# Substitutions in a minibinder against a GNAT family N-acetyltransferase

The target was a GNAT family N-acetyltransferase.

Target sequence: MEEKYEFRSKYFEELNINEFYEIVKARYEVFACEQEITCENDFDDRDRECIHLFIVDKDTKNENIAGYCRLLPAGLAYDEASIGRVLIQKKYRNKGLAKEMMIRAIEDIKKEFNTDKITLSAQSYIKNLYKSVGFMEVSDEYDEAGIPHIKMKYRI

Starting binder sequence: MSEIEELRADIALLRRFIAEMRGHVDYLREKSGDDPRSQAAIRAIEGLISLVESVLAEVEAKLARALQ

The predicted pose of the binder on its target:
Amino acid sequence: MEEKYEFRSKYFEELNINEFYEIVKARYEVFACEQEITCENDFDDRDRECIHLFIVDKDTKNENIAGYCRLLPAGLAYDEASIGRVLIQKKYRNKGLAKEMMIRAIEDIKKEFNTDKITLSAQSYIKNLYKSVGFMEVSDEYDEAGIPHIKMKYRI
Amino acid sequence: MSEIEELRADIALLRRFIAEMRGHVDYLREKSGDDPRSQAAIRAIEGLISLVESVLAEVEAKLARALQ
Repeated sequence: MEEKYEFRSKYFEELNINEFYEIVKARYEVFACEQEITCENDFDDRDRECIHLFIVDKDTKNENIAGYCRLLPAGLAYDEASIGRVLIQKKYRNKGLAKEMMIRAIEDIKKEFNTDKITLSAQSYIKNLYKSVGFMEVSDEYDEAGIPHIKMKYRI
Repeated sequence: MSEIEELRADIALLRRFIAEMRGHVDYLREKSGDDPRSQAAIRAIEGLISLVESVLAEVEAKLARALQ
């Protein structure tokens, strides 16, 4: 990871208010405001049960959020642990941050949830990102809120 | 900045963000009619508003205690 990007992993209660605000803003801007991607933004009360993994841009005065995902323990979304709400903000795309974030997510799940069994529902167009870090397709395409998805699992 | 002033700034920030999101929901309801994708967007934003409101309530309670 380049020095200007810092990865932070925090349970909901560990977020300070600025971190909370910036995370909510990033999810809102990417999923709700970038139009037509709102189906990826399943806002629910599970956010209090997750680890929030986010990338800050240290070169900005407000430590802008470059990327984000949430890590869910087993039993919350699936029988296994899960990763959701994956985003990289537009100006930070094509820098390898998504792959680095997924590697860190797998490490954090192993460390904090004591498991390497992970299930997620991926938008079909981005499935190669997940394959690049060891996920495998385990379903045919299915519709989720009007967008094609594929269920993927980490190293069965 | 004092603890009380930080808490007040946090409250103001969260309130402004809730107002912005509510404005977006109102816009979507006015412009979208009954389109299922727009309704899903509205439900998603309303869920986020609810989460931010719960955090706001916690900060407000903390401020109230600090002022005792």

Every structure and binding effect described here was predicted by computation, not measured.

## Trial 1: E20Y

The starting design served as the first reference. In its helix 1, E20 only grazed target Y28. For E20Y, the predicted outcome was essentially no change in affinity. The tyrosine packed against target Y28, but this added contact apparently contributed little, and the substitution was not kept.

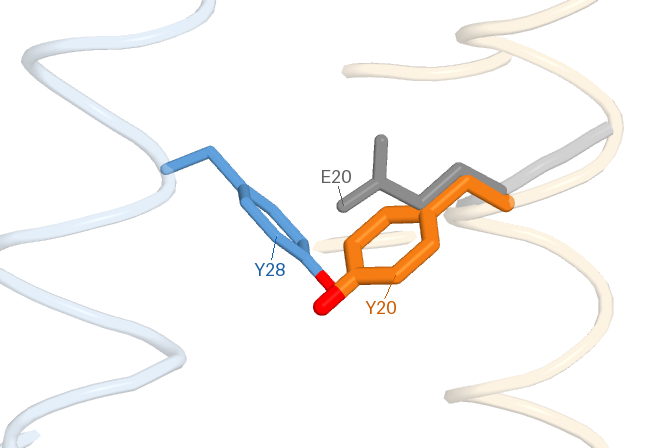
E20Y beside target Y28, with the old side chain in gray, the new one in orange and the target residue in blue. Throughout, dashed lines are the polar contacts of just the one model drawn; some don't hold up in repeat predictions, and the text doesn't count them.

## Trial 2: L13A

L13A shortened a helix 1 leucine that rested against target Y21. For this binder, the modelled association was strongly disfavored relative to the reference. No reliable bound arrangement emerged. Alanine's lone methyl group probably could not cover the aromatic surface that leucine had reached.

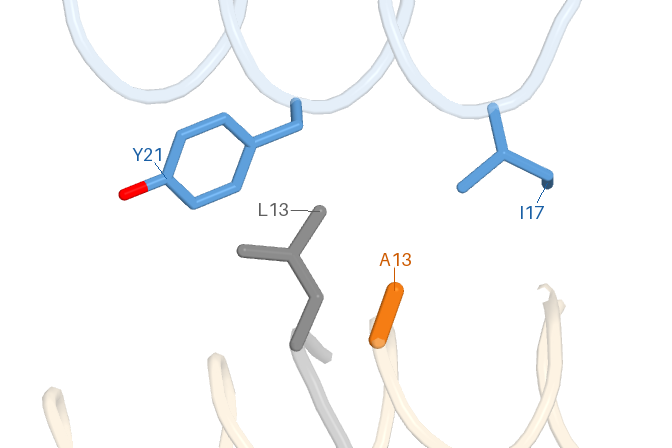
L13A with target I17 and Y21.

## Trial 3: D10M, L13M and V52M

Methionine replaced three binder residues: in helix 1, D10 against target I17 and L13 against target Y21, and in helix 2, V52 against target F20 and V24. Introduced together, the substitutions severely compromised the predicted affinity. The complex could not be modelled with confidence. Long, flexible side chains may have fitted these sites poorly, but none could be blamed individually.

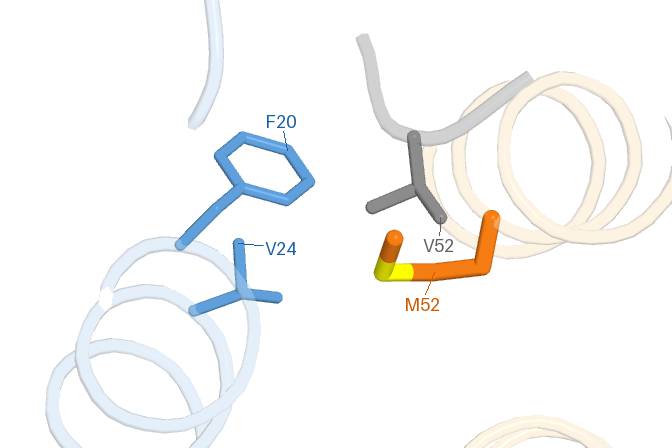
V52M with target F20 and V24.

## Trial 4: E20M

E20M altered the helix 1 glutamate that brushed target Y28. The computed outcome was no appreciable change in affinity. Like tyrosine, methionine packed against that ring, suggesting a tolerant position where extra nonpolar contact brought little net benefit. The reference kept E20.

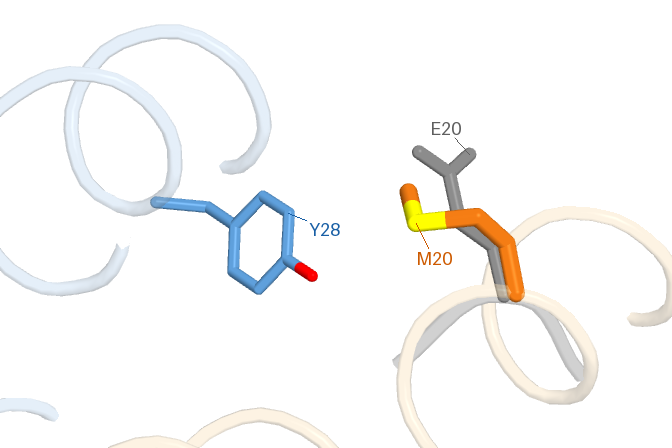
E20M beside target Y28.

## Trial 5: M21N

Binder M21, in helix 1, lay against target Y28. With M21N, the predicted association was heavily disfavored, and the binder's placement became uncertain. Asparagine is shorter and more polar than methionine, and either property could have undermined packing on the tyrosine ring.

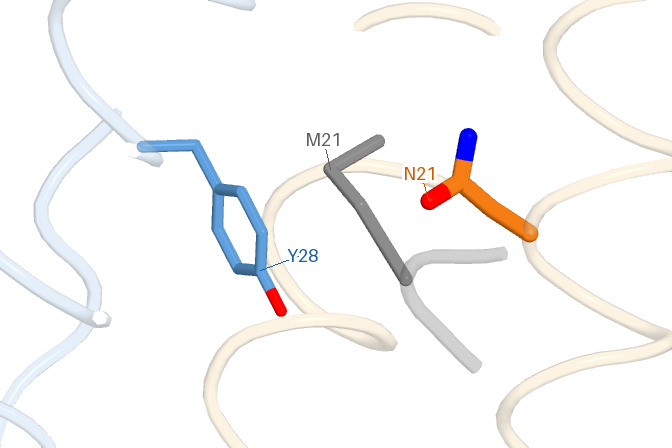
M21N beside target Y28.

## Trial 6: S54Y

S54Y replaced a helix 2 serine that was hydrogen-bonded to target R48. The substitution compromised the expected affinity, and no dependable model of the complex resulted. Tyrosine retains a hydroxyl but holds it much farther from the backbone, so it plausibly lost the bond or crowded the site.

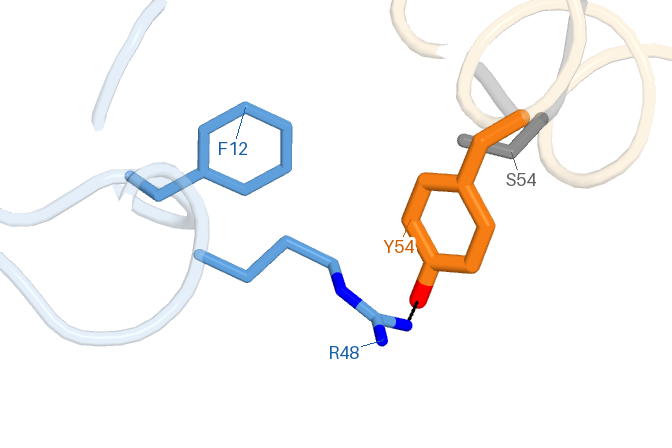
S54Y with target F12 and R48.

## Trial 7: L13F

L13F put an aromatic ring in place of the helix 1 leucine touching target Y21. The predicted outcome was a large loss of affinity, with no well-defined binding mode. Since both smaller alanine and larger phenylalanine fared badly, the site seemed to require leucine's size and shape as well as its hydrophobicity.

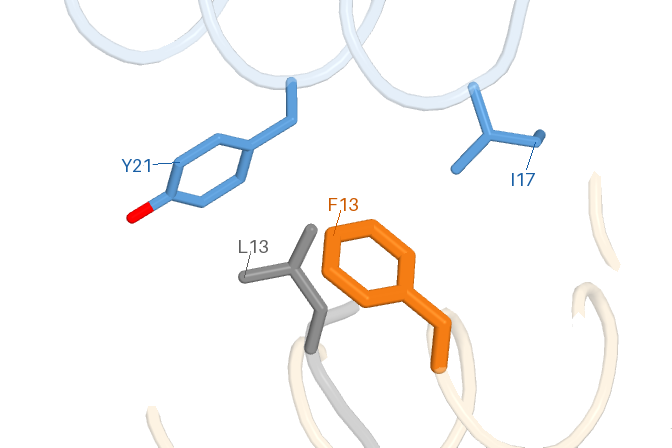
L13F with target I17 and Y21.

## Trial 8: H24L

In helix 1, binder H24 both packed against target Y28 and formed a hydrogen bond with it. For the binder carrying H24L, the computed association was strongly disfavored. Its contacts could not be assigned reliably. Leucine can neither donate nor accept a side-chain hydrogen bond, so the missing bond, the missing flat ring, or both probably mattered.

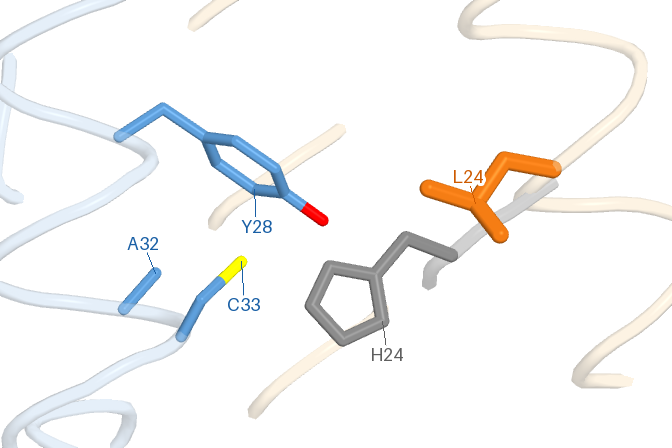
H24L with target Y28, A32 and C33.

## Trial 9: M21Q

M21Q exchanged the helix 1 methionine on target Y28 for an amide of similar length. The predicted affinity was severely compromised, and no convincing complex was obtained. Because glutamine shared asparagine's fate despite its longer reach, nonpolar character was the likelier requirement here.

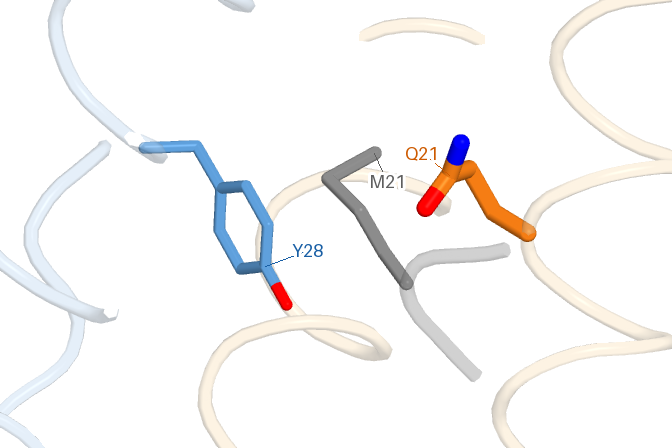
M21Q beside target Y28.

## Trial 10: L28R

L28R changed binder L28, a helix 1 residue with no persistent target contact. The predicted outcome was a gain of affinity, and this design became the reference. The arginine made no lasting contact either, while binder F17 lost its packing against target K25 and Y28. The contacts did not explain the gain.

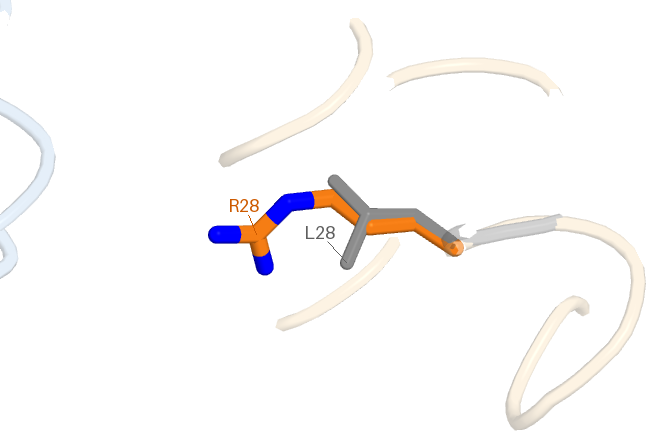
L28R, with the old binder laid onto the new pose and no target residue near enough to draw.

## Trial 11: R37F, A44I and S54A

These substitutions all fell in helix 2, where R37 formed a salt bridge with target E36, A44 grazed target C39, and S54 was hydrogen-bonded to target R48. The modelled association was strongly disfavored relative to the reference, and the bound geometry was unresolved. Removing two polar interactions may have been costly, as may the branched isoleucine, but their effects could not be separated.

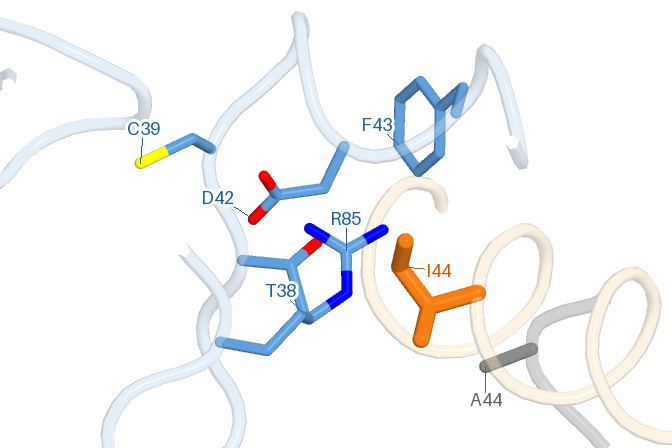
A44I with target T38, C39, D42, F43 and R85.

## Trial 12: A40S

A40S added a hydroxyl to the helix 2 alanine resting on target T38. The predicted affinity was conserved. Serine maintained the contact, and binder A41 also settled against target T38. The site apparently accepted either small side chain, and the reference kept A40.

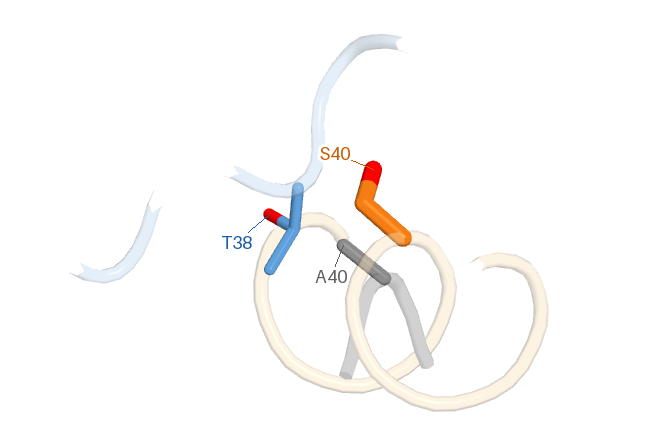
A40S beside target T38.

## Trial 13: E30R

E30R reversed the charge of a helix 1 residue that did not consistently touch the target. The computed outcome was a loss of affinity. Arginine likewise found no stable partner on the target, so direct contacts offered no explanation. Altered electrostatics within the binder was one possibility.

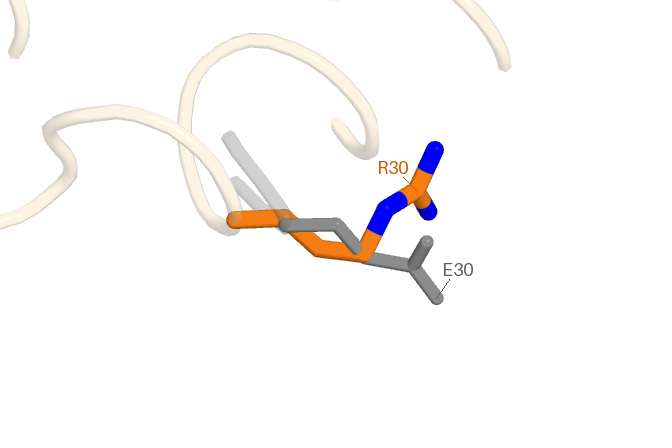
E30R, with no target residue near enough to draw.

## Trial 14: F17L, R37K and A44F

Before these substitutions, F17 in helix 1 lay against target Y21 and V24. In helix 2, R37 paired with target E36, and A44 scarcely reached target C39. For the binder carrying all three changes, the predicted association was favored, making it the new reference.

L17 kept both contacts, whereas K37 only brushed target E36. F44 spread across target F31, A32, T38, D42 and F43. Binder E20, M21 and I45 gained packing on target Y28, V24 and A32, respectively, while binder A40 and L48 lost theirs on target T38 and F43. The broad contact of F44 was a plausible source of the gain, although no variant isolated it.

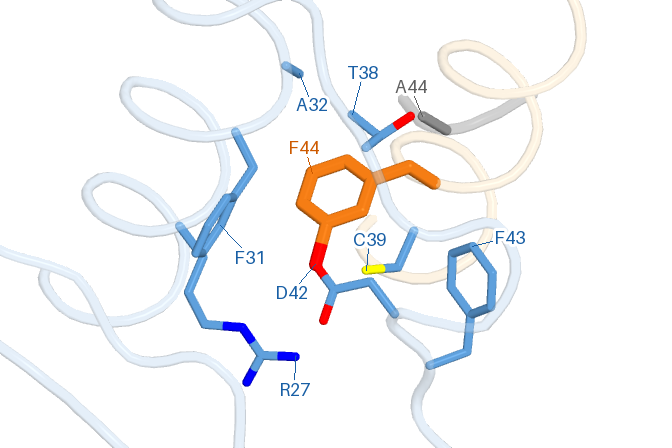
A44F with target R27, F31, A32, T38, C39, D42 and F43.

## Trial 15: A40K, G47P and V55T

Of these helix 2 positions, A40 and G47 lightly touched target T38 and F43, respectively, and V55 packed against target F12 and F20. Together the substitutions compromised the expected affinity.

K40 contacted target T38 and A145, P47 skimmed target D42 and D44, and binder E20 gained a salt bridge to target K25. However, T55 held only target F20, and binder F44 lost target T38. Proline may have strained the helix, or threonine's hydroxyl may have suited the aromatic patch poorly; neither was tested alone.

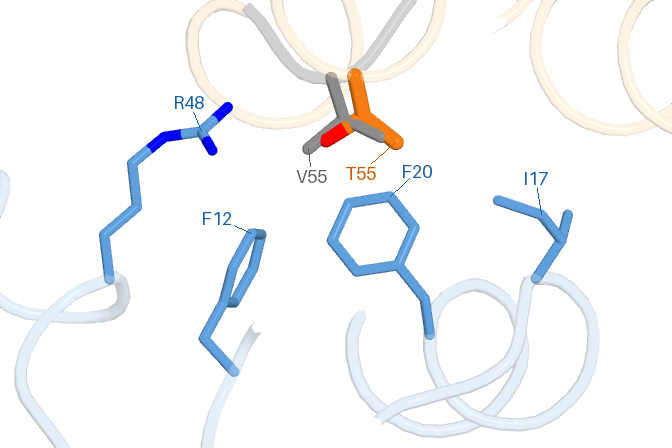
V55T with target F12, I17, F20 and R48.

## Trial 16: E58T

E58T removed the helix 2 carboxylate that formed a salt bridge with target R48. The predicted outcome was a large loss of affinity. Threonine, short and neutral, made no sustained target contact, suggesting that the ion pair had been an important anchor.

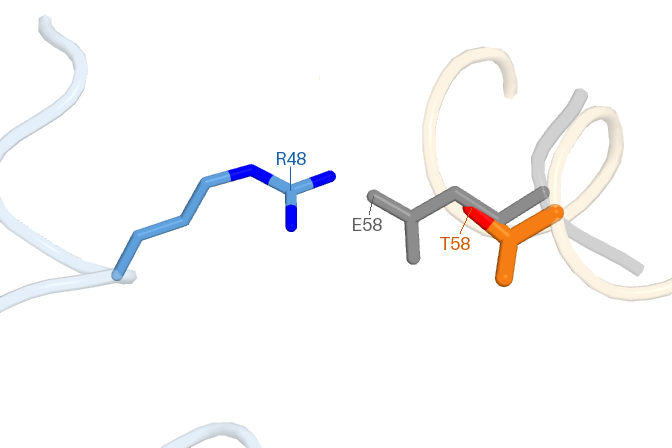
E58T beside target R48.

## Trial 17: I45S

Binder I45, in helix 2, packed against target Y28 and A32. With I45S, the modelled association was disfavored relative to the reference. Serine still touched target Y28 but no longer reached A32, and binder E20 lost its packing on target Y28. A small polar residue probably left this nonpolar surface poorly covered.

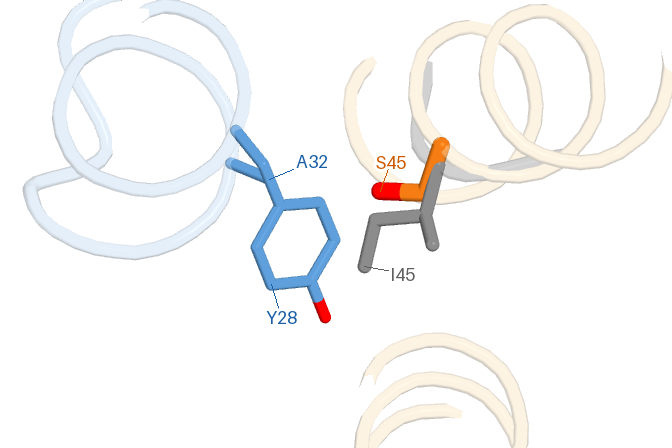
I45S with target Y28 and A32.

## Trial 18: D10I, A40Y and L48F

In the reference, D10 of helix 1 rested on target I17. In helix 2, A40 grazed target T38, and L48 lay against target V24, R27 and Y28. Introducing D10I, A40Y and L48F severely compromised the computed affinity and left no trustworthy bound structure. The two new rings may have crowded the interface, although the responsible change remained unidentified.

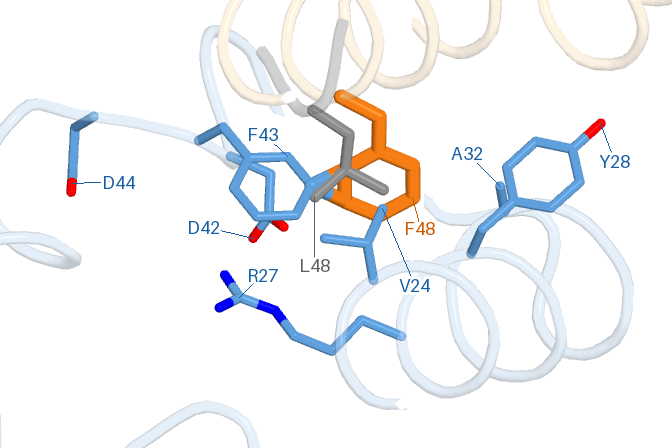
L48F with target V24, R27, Y28, A32, D42, F43 and D44.

## Trial 19: L48E

L48E placed a carboxylate where the helix 2 leucine had touched target V24, R27 and Y28. The predicted outcome was a gain of affinity, and the substitution was kept. Glutamate no longer packed on target Y28, but it retained target V24 and formed a salt bridge with target R27. That pairing presumably outweighed both the lost packing and any repulsion from nearby target D47.

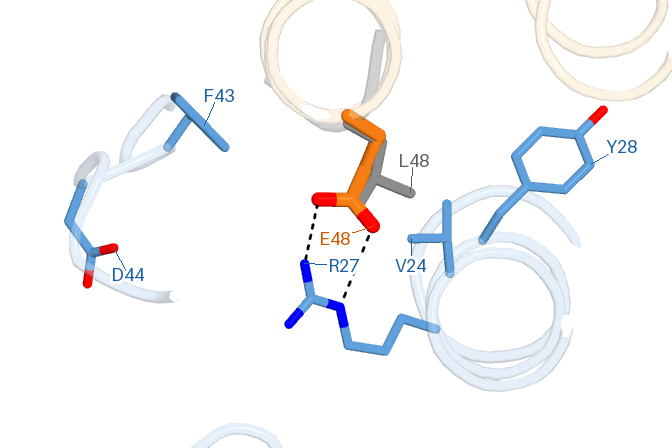
L48E with target V24, R27, Y28, F43 and D44.

## The final design and the target's preferences

The best design carried F17L, L28R, R37K, A44F and L48E, and its predicted binding was far better than that of the start.

Final binder sequence: MSEIEELRADIALLRRLIAEMRGHVDYRREKSGDDPKSQAAIRFIEGEISLVESVLAEVEAKLARALQ

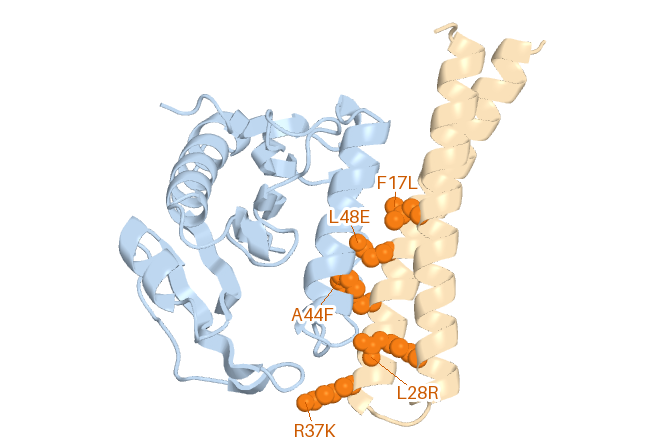
The final complex, with the target in pale blue, the binder in pale orange and side chains that differ from the start as orange spheres.

In the final model, binder R28 formed a hydrogen bond with the backbone of target A32, a contact not evident when the arginine was introduced. Binder E20 paired with target K25.

Along binder helix 1, the predictions favored leucine at 13 against target Y21, nonpolar methionine at 21 against target V24 and Y28, and hydrogen-bonding histidine at 24 against target Y28. They also preferred arginine at 28 and glutamate at 30, for less clear reasons, while position 20 was tolerant.

Along binder helix 2, they favored hydrophobic bulk at 45 against target Y28 and A32, and carboxylates at 48 and 58 to meet target R27 and R48. A small hydrogen-bonding serine suited 54. Phenylalanine at 44, finally against target R27, F31, A32 and T38, was favored as part of a combination. Binder L14, L51, V52, V55 and V59 covered the nonpolar surface of target F12, I17, F20 and V24, although none was varied alone.

The predictions argued against shrinking or enlarging binder L13, placing amides at 21 or serine at 45, putting a bulky ring at 54, and giving up the polar interactions of H24 or E58.